# Mutating a nanobody against YwpF

Our target is the YwpF protein from Oceanobacillus: MKTFKLRKLVILDYDKGLEGTEVNLIDGLIINREDDYDTWLIEGFINHSYWEYFKDKQNEELMVQATITKDTNEPASFITKLTEMHEIGNQMNVMLMGKIIDKQKKDVEQLLTTLIEKGYEGDNLIQKFKEIY

Our starting nanobody, numbered sequentially along the chain, is: ELQLVESGGGLVQAGGSLTVSCAASGFTSSDYVDGWSRQAPGKERELVAYIRNEGSTYYEDTVKGRFTISRDNAKNTLYLQMNSLKPEDTAMYYCARVDIDRGDKEYWGQGTQVTVSG

The two are predicted to dock like this:
């Protein structure tokens, strides 16, 4: 198990043609669980104003880009699902669990752009991305 | 000089409770994450719980509702209160600190044995 500071988290928003929603982290943590399934855990401590945004995404796979350890590091890309949401006073925790994409950000974005131009969207986009990458 | 020392392990009957402690010494960083992991014989070490600087917590599903992580900053001591213990909780329990100010460097204690019988 390896634990890192999550510095920045961007949720890729397919409805806006790969524009990301940057989540304003109060704090963040990312854990490589080093389990048999190569699972990563991504936690955000955030304002409760995000509650409805994440609630609407509970049944979706989410492609995210995470900046890990240092603000200046290139982000890593992950395919995740939301596993937990918890209210904590006027704030909340959100937990994403998933797998790292072993490609650089630019290569991930280039492939997604190509698939969007071919007419893939929503879950079909992510499923086609998984087949090719 | 930097040390994490666990204590409070022992033999407990199933359904019982136990608190393990982890004393931290020599750390000067103000931005860190503390946690507990455990390792049963023949298994890989697994995450149990962690606590952030602001006090929010995470628990693995297998312990949620039974275990409570806490920290006393004045004593530099991390705790794990374990209730409703099961034989499956038998493991060596390790505390860890992730030092955010030192590039997420991990420090581990030597562990304390918890054995749940019955």
């Amino acid at each position: 198990m390896k634990t890192f500071k999550l510095r920045k988290l961007v949720i890729l928003d397919y409805d806006k043609g790969l524009e990301g929603t940057e989540v304003n982290l109060i704090d963040g943590l990312i854990i490589n669980r080093e389990d048999d399934y190569d699972t990563w855990l991504i936690e955000g401590f955030i304002n409760h104003s995000y509650w409805e945004y994440f609630k609407d995404k509970q049944n979706e796979e989410l492609m995210v880009q995470a900046t890990i350890t240092k603000d200046t590091n290139e982000p890593a890309s992950f395919i995740t699902k939301l596993t937990e949401m918890h209210e904590i006073g006027n704030q909340m925790n959100v937990m994403l669990m998933g797998k790292i994409i072993d490609k650089q950000k630019k290569d991930v974005e280039q492939l997604l752009t190509t698939l969007i131009e071919k007419g893939y969207e929503g879950d079909n986009l992510i499923q086609k991305f998984k087949e090719i990458y | 000089e930097l040390q994490l020392v666990e204590s409070g392990g022992g033999l407990v009957q199933a359904g019982g409770s136990l608190t393990v402690s982890c004393a931290a010494s020599g750390f000067t960083s103000s931005d860190y994450v503390d946690g507990w992991s455990r390792q049963a014989p023949g298994k890989e070490r697994e995450l149990v719980a962690y606590i952030r600087n602001e006090g929010s917590t995470y628990y693995e599903d297998t312990v949620k509702g039974r275990f409570t992580i806490s920290r006393d900053n004045a004593k530099n001591t991390l705790y794990l209160q374990m209730n409703s213990l099961k034989p499956e909780d038998t493991a060596m329990y390790y505390c860890a600190r992730v030092d955010i100010d030192r590039g997420d460097k991990e420090y581990w204690g030597q562990g304390t044995q918890v054995t749940v019988s019955g």

Every structure and change in binding here is a prediction, not a measurement.

## Glu106 to Leu

Grafting Glu106 to Leu onto the starting design, our first incumbent, loosens its predicted grip on the target. This CDR3 glutamate hydrogen-bonds to the backbone of target Thr3. Leucine's side chain cannot make that bond, which may be why the variant has no reliable pose.

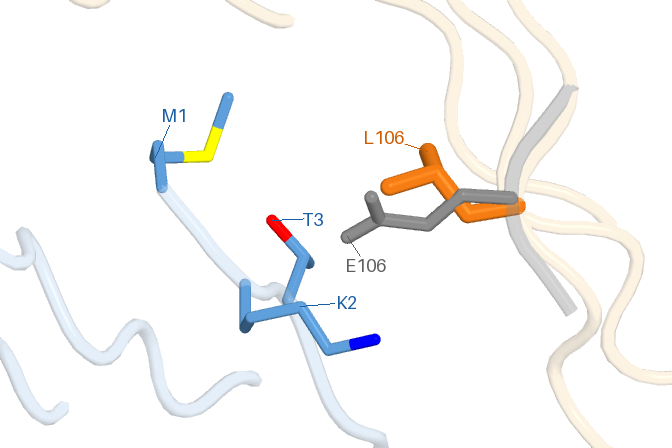
Glu106 to Leu is overlaid on the incumbent's pose, with the old side chain gray, the new one orange, and target Met1, Lys2 and Thr3 blue. Dashes in these pictures mark polar contacts in a single prediction; a bond that most other predictions lack is treated as absent in the text.

## Arg52 to His

For Arg52 to His, the model expects binding to fall. The arginine reaches from CDR2 to form salt bridges with target Asp27 and Glu43. Histidine may be too short to span that patch, though its placement is uncertain.

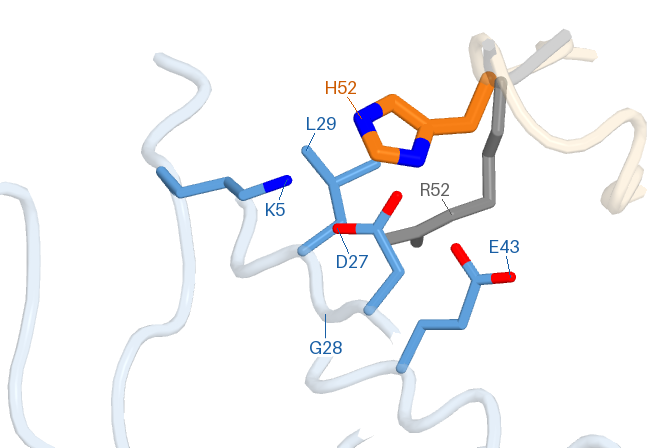
Arg52 to His is shown with target Lys5, Asp27 and Glu43.

## Tyr50 to Val and Ser56 to Thr

Our calculations indicate that Tyr50 to Val with Ser56 to Thr disfavors complex formation. In CDR2, Tyr50 rests against target Leu29, Ile31 and Glu43 and hydrogen-bonds to that glutamate, while Ser56 only grazes the surface. We might suspect the lost ring and hydroxyl, but the pose is unreliable and neither mutation is tested alone.

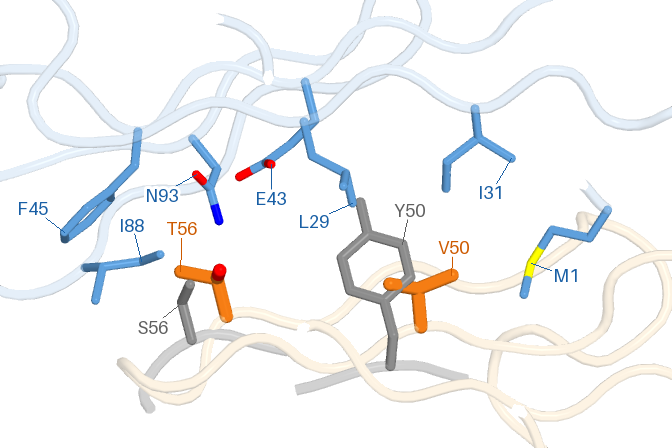
Tyr50 to Val and Ser56 to Thr appear with target Leu29, Ile31, Glu43 and Ile88.

## Tyr58 to Arg

For the Tyr58 to Arg variant, the predicted affinity declines. This CDR2 tyrosine lies against target Leu41 and Met95. A charged group probably suits those greasy side chains less than a ring does, although we get no dependable view of the new contacts.

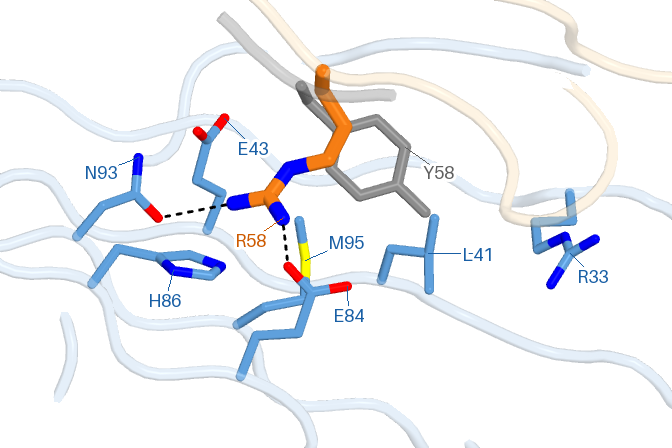
Tyr58 to Arg is shown with target Arg33, Leu41 and Met95.

## Asp104 to Leu

In the Asp104 to Leu variant, predicted recognition of the target is poorer than in the incumbent. The CDR3 aspartate contacts target Phe4, Lys5 and Thr69, hydrogen-bonding to Thr69 and the Lys5 backbone. Leucine is similar in shape but lacks the side-chain oxygens, a plausible reason why the model cannot settle on a pose.

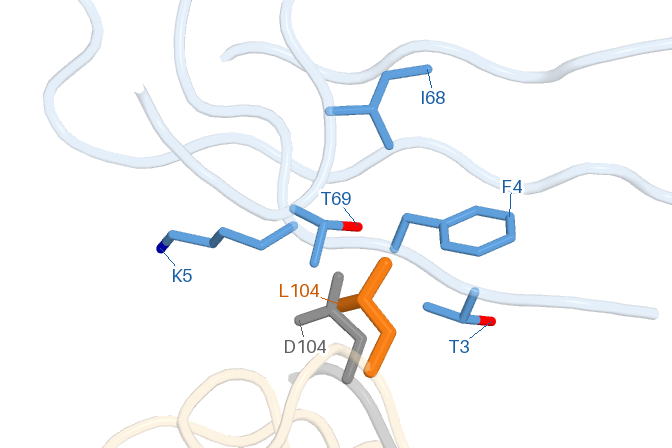
Asp104 to Leu is overlaid on the incumbent's pose beside target Phe4, Lys5 and Thr69.

## Val98 to Thr

Grafting Val98 to Thr onto the incumbent improves its predicted grip, so we carry this mutation forward. Threonine swaps a methyl for a hydroxyl in CDR3, yet both side chains sit against target Thr3. Elsewhere, binder Glu54 loses touch with target Phe45. These contacts do not explain the gain.

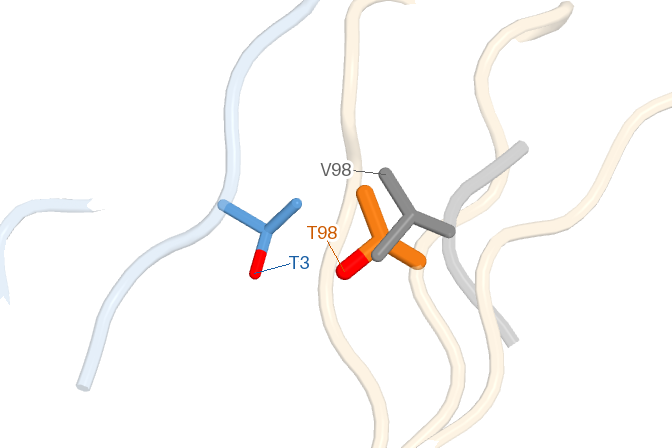
Val98 to Thr appears beside target Thr3.

## Tyr58 to Ile and Thr98 to Ser

For Tyr58 to Ile with Thr98 to Ser, the model expects binding to fall sharply. We remove the ring that covers target Leu41 and Met95 and trim the side chain beside target Thr3. Either could cost packing, but with paired mutations and no trustworthy pose, we cannot divide the blame.

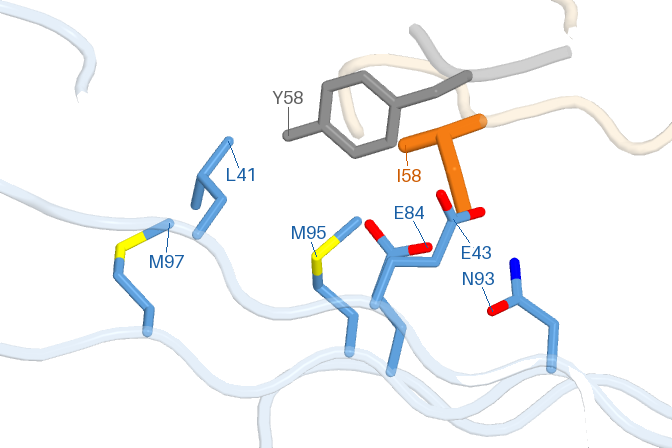
Tyr58 to Ile is shown with target Leu41, Met95 and Met97.

## Tyr50 to Glu and Tyr58 to Ala

Our calculations indicate that Tyr50 to Glu with Tyr58 to Ala makes complex formation less favorable. Together these tyrosines cover target Leu29, Ile31, Leu41 and Met95. The new arrangement is uncertain, but the pair probably uncovers hydrophobic surface while bringing a negative charge toward target Glu43.

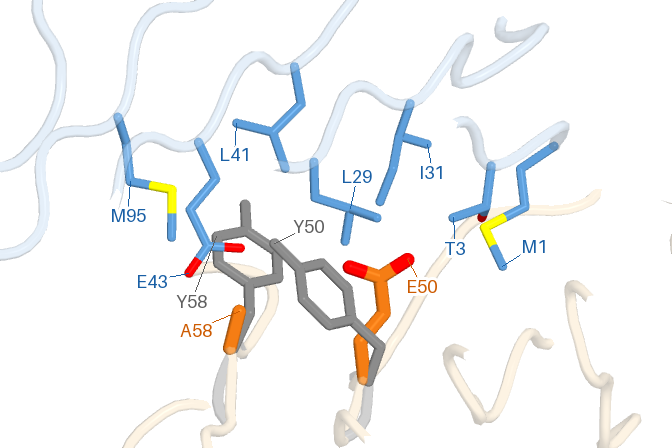
Tyr50 to Glu and Tyr58 to Ala are overlaid on the incumbent's pose near target Leu29, Ile31, Leu41 and Met95.

## Arg52 to Phe

For the Arg52 to Phe variant, the computed affinity declines steeply. In this incumbent, the arginine lies against target Asp27 and forms a salt bridge with it. Phenylalanine yields no convincing pose, perhaps because it has less reach and offers that acid no polar group.

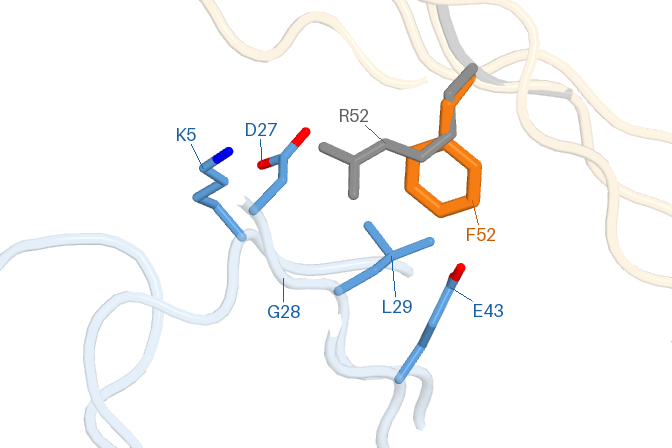
Arg52 to Phe is overlaid on the incumbent's pose near target Asp27, Leu29 and Glu43.

## Gly103 to Ser

In the Gly103 to Ser variant, modelled recognition is poorer than in the incumbent. This glycine only brushes target Thr69, and the variant cannot be placed reliably, so contacts tell us little. Perhaps CDR3 needs a backbone shape that glycine adopts more easily.

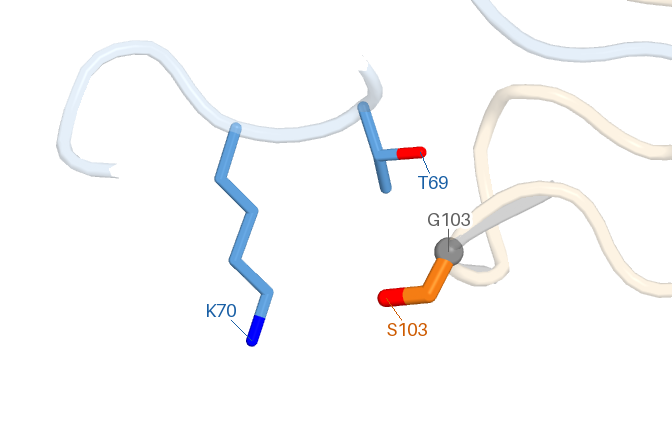
Gly103 to Ser appears with target Thr69 and Lys70.

## Ile100 to Phe

Grafting Ile100 to Phe onto the incumbent greatly improves its predicted grip. The CDR3 isoleucine touches only target Lys5, whereas phenylalanine spreads across Thr3, Phe4 and Lys5. A broad, flat ring seems to fit this target strand well.

Other contacts shift too. Binder Asp31 gains a salt bridge with target Lys5, though it also nears the like charge of target Asp27, and binder Arg52 now touches target Leu29. Our new incumbent carries Thr98 and Phe100.

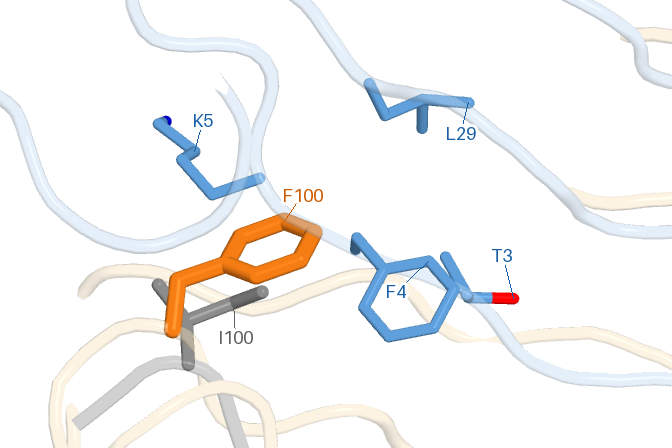
Ile100 to Phe is shown with target Thr3, Phe4 and Lys5.

## Glu106 to Arg

For Glu106 to Arg, the model expects binding to fall. The glutamate leans on target Lys2 and hydrogen-bonds to the Thr3 backbone. Arginine still bonds to target Thr3, but the backbone bond and Lys2 contact disappear, and framework Trp108 leaves target Met1. As with leucine, losing the backbone bond may be what matters.

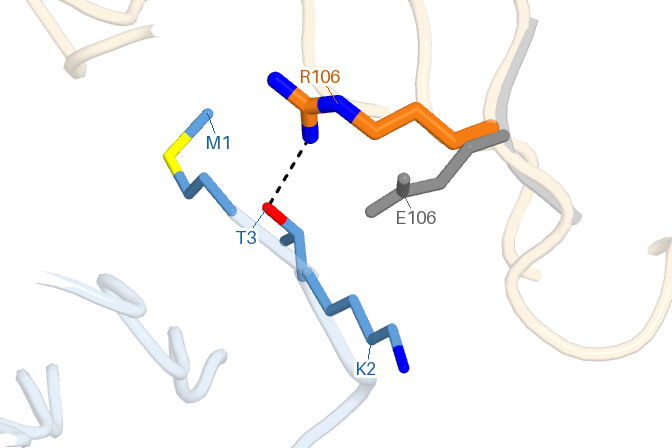
Glu106 to Arg appears with target Met1, Lys2 and Thr3.

## Val33 to Leu and Thr98 to His

Our calculations indicate that Val33 to Leu with Thr98 to His strongly disfavors complex formation. The CDR1 leucine keeps valine's contact with target Leu29, and histidine reaches target Met1 as well as Thr3. However, binder Arg52 stops packing against target Asp27. Binder Glu106 gains a salt bridge with target Lys2 but loses its packing there and its bond to the Thr3 backbone. The bulkier pair may be displacing useful neighbors.

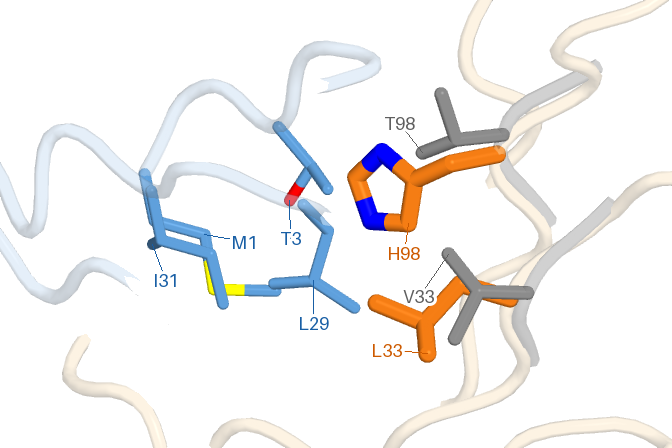
Val33 to Leu and Thr98 to His are shown with target Met1, Thr3 and Leu29.

## Arg52 to Trp

For the Arg52 to Trp variant, the predicted affinity holds roughly steady. The salt bridges to target Asp27 and Glu43 go, as does the like charge near target Lys5. The large indole covers target Asp27, Gly28, Leu29, Glu43 and Phe45, and binder Ser56 gains a hydrogen bond to that glutamate. Broader packing may compensate in a way the smaller histidine and phenylalanine cannot, although those variants lack Phe100. We keep arginine.

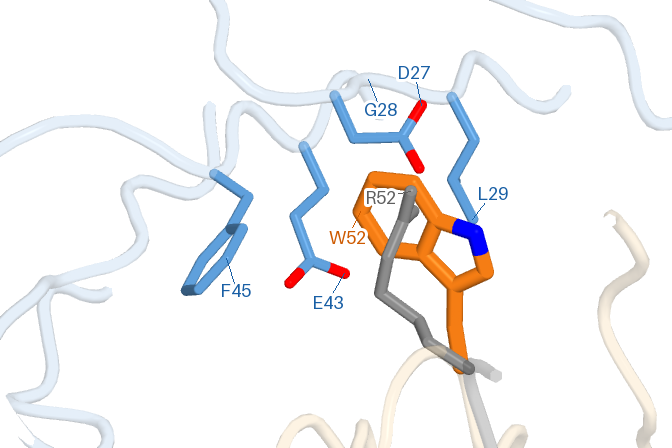
Arg52 to Trp appears with target Asp27, Leu29, Glu43 and Phe45.

## Thr98 to Ile

In the Thr98 to Ile variant, predicted recognition about equals the incumbent's. Both side chains rest against target Thr3, so the hydroxyl appears dispensable, and threonine's earlier advantage over valine remains unexplained. Threonine stays.

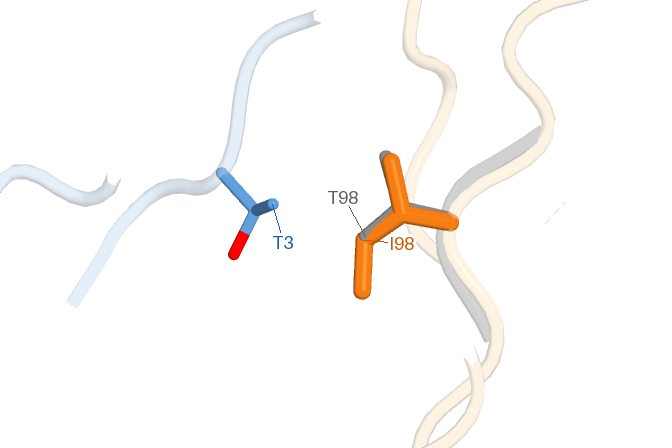
Thr98 to Ile is shown beside target Thr3.

## Phe100 to Glu

Grafting Phe100 to Glu onto the incumbent greatly loosens its predicted grip. We give up the ring lying across target Thr3, Phe4 and Lys5, and no reliable pose emerges. An acid could in principle pair with that lysine, but apparently this cannot replace the packing.

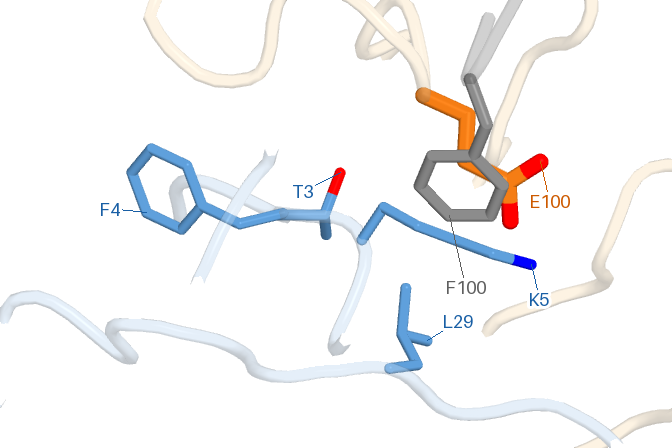
Phe100 to Glu appears with target Thr3, Phe4 and Lys5.

## Phe100 to Gln

For Phe100 to Gln, the model expects binding to fall sharply. Glutamine keeps contact with target Lys5 but loses Thr3 and Phe4. Because it is neutral, the missing ring looks like a better explanation than charge for both losses at this position.

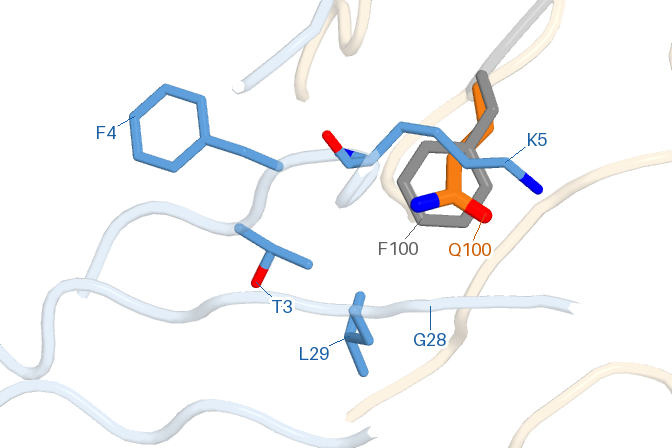
Phe100 to Gln is shown with target Thr3, Phe4 and Lys5.

## Gly55 to Val and Ser56 to Asp

Our calculations indicate that Gly55 to Val with Ser56 to Asp favors complex formation, and this variant becomes the incumbent. In CDR2, the glycine has no steady contact and the serine only skims target Glu43 and Ile88. Now valine meets the hydrophobic Ile88, while aspartate rests on target Phe45 and hydrogen-bonds to target Asn93, despite the nearby charge of Glu43.

Binder Arg52 and Asn53 gain hydrogen bonds to the target's Gly28 backbone and Asp27, respectively. In exchange, target Glu43 loses its contact with binder Tyr50 and its salt bridge with Arg52, which also leaves target Leu29. The gains seem to outweigh the losses, but we cannot credit either mutation alone.

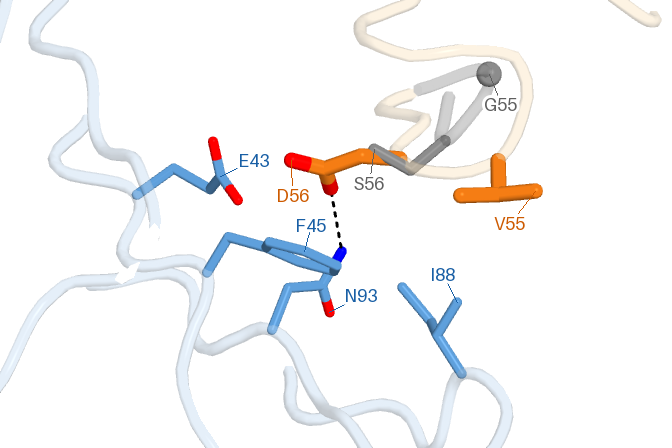
Gly55 to Val and Ser56 to Asp appear with target Glu43, Phe45, Ile88 and Asn93.

## Val55, Asp56, Thr98 and Phe100 together

The best design overall has a confidently modelled interface and is predicted to bind far better than the start: ELQLVESGGGLVQAGGSLTVSCAASGFTSSDYVDGWSRQAPGKERELVAYIRNEVDTYYEDTVKGRFTISRDNAKNTLYLQMNSLKPEDTAMYYCARTDFDRGDKEYWGQGTQVTVSG

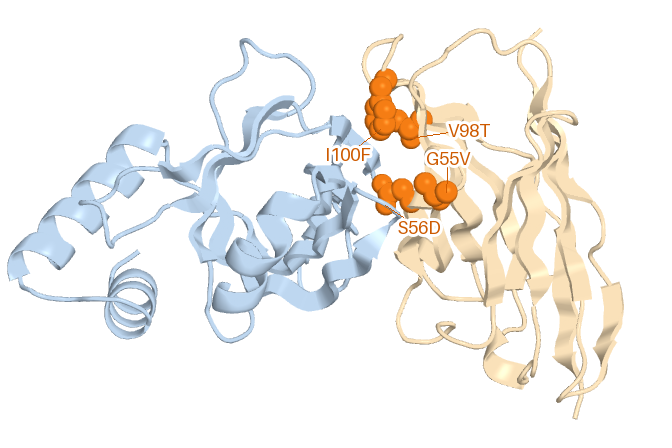
The whole complex shows the target in pale blue and the binder in pale orange, with side chains that differ from the start as orange spheres.

So what does YwpF want from a binder? In CDR3, the predictions favor an aromatic ring at 100 across target Thr3 to Lys5, with hydrogen-bond acceptors at 104 and 106 holding that strand's backbone. They prefer glycine at 103 and accept threonine or isoleucine at 98.

In CDR2, they favor tyrosines at 50 and 58 over the target's hydrophobic patches, a long arginine or broad tryptophan at 52 beside target Asp27, and Val55 paired with Asp56.

They warn against glutamate or glutamine at 100, smaller rings at 52, arginine at 58, and enlarging 33 and 98 together. They also argue against giving up the acids at 104 and 106, whose bonds to the target backbone appear hard to replace.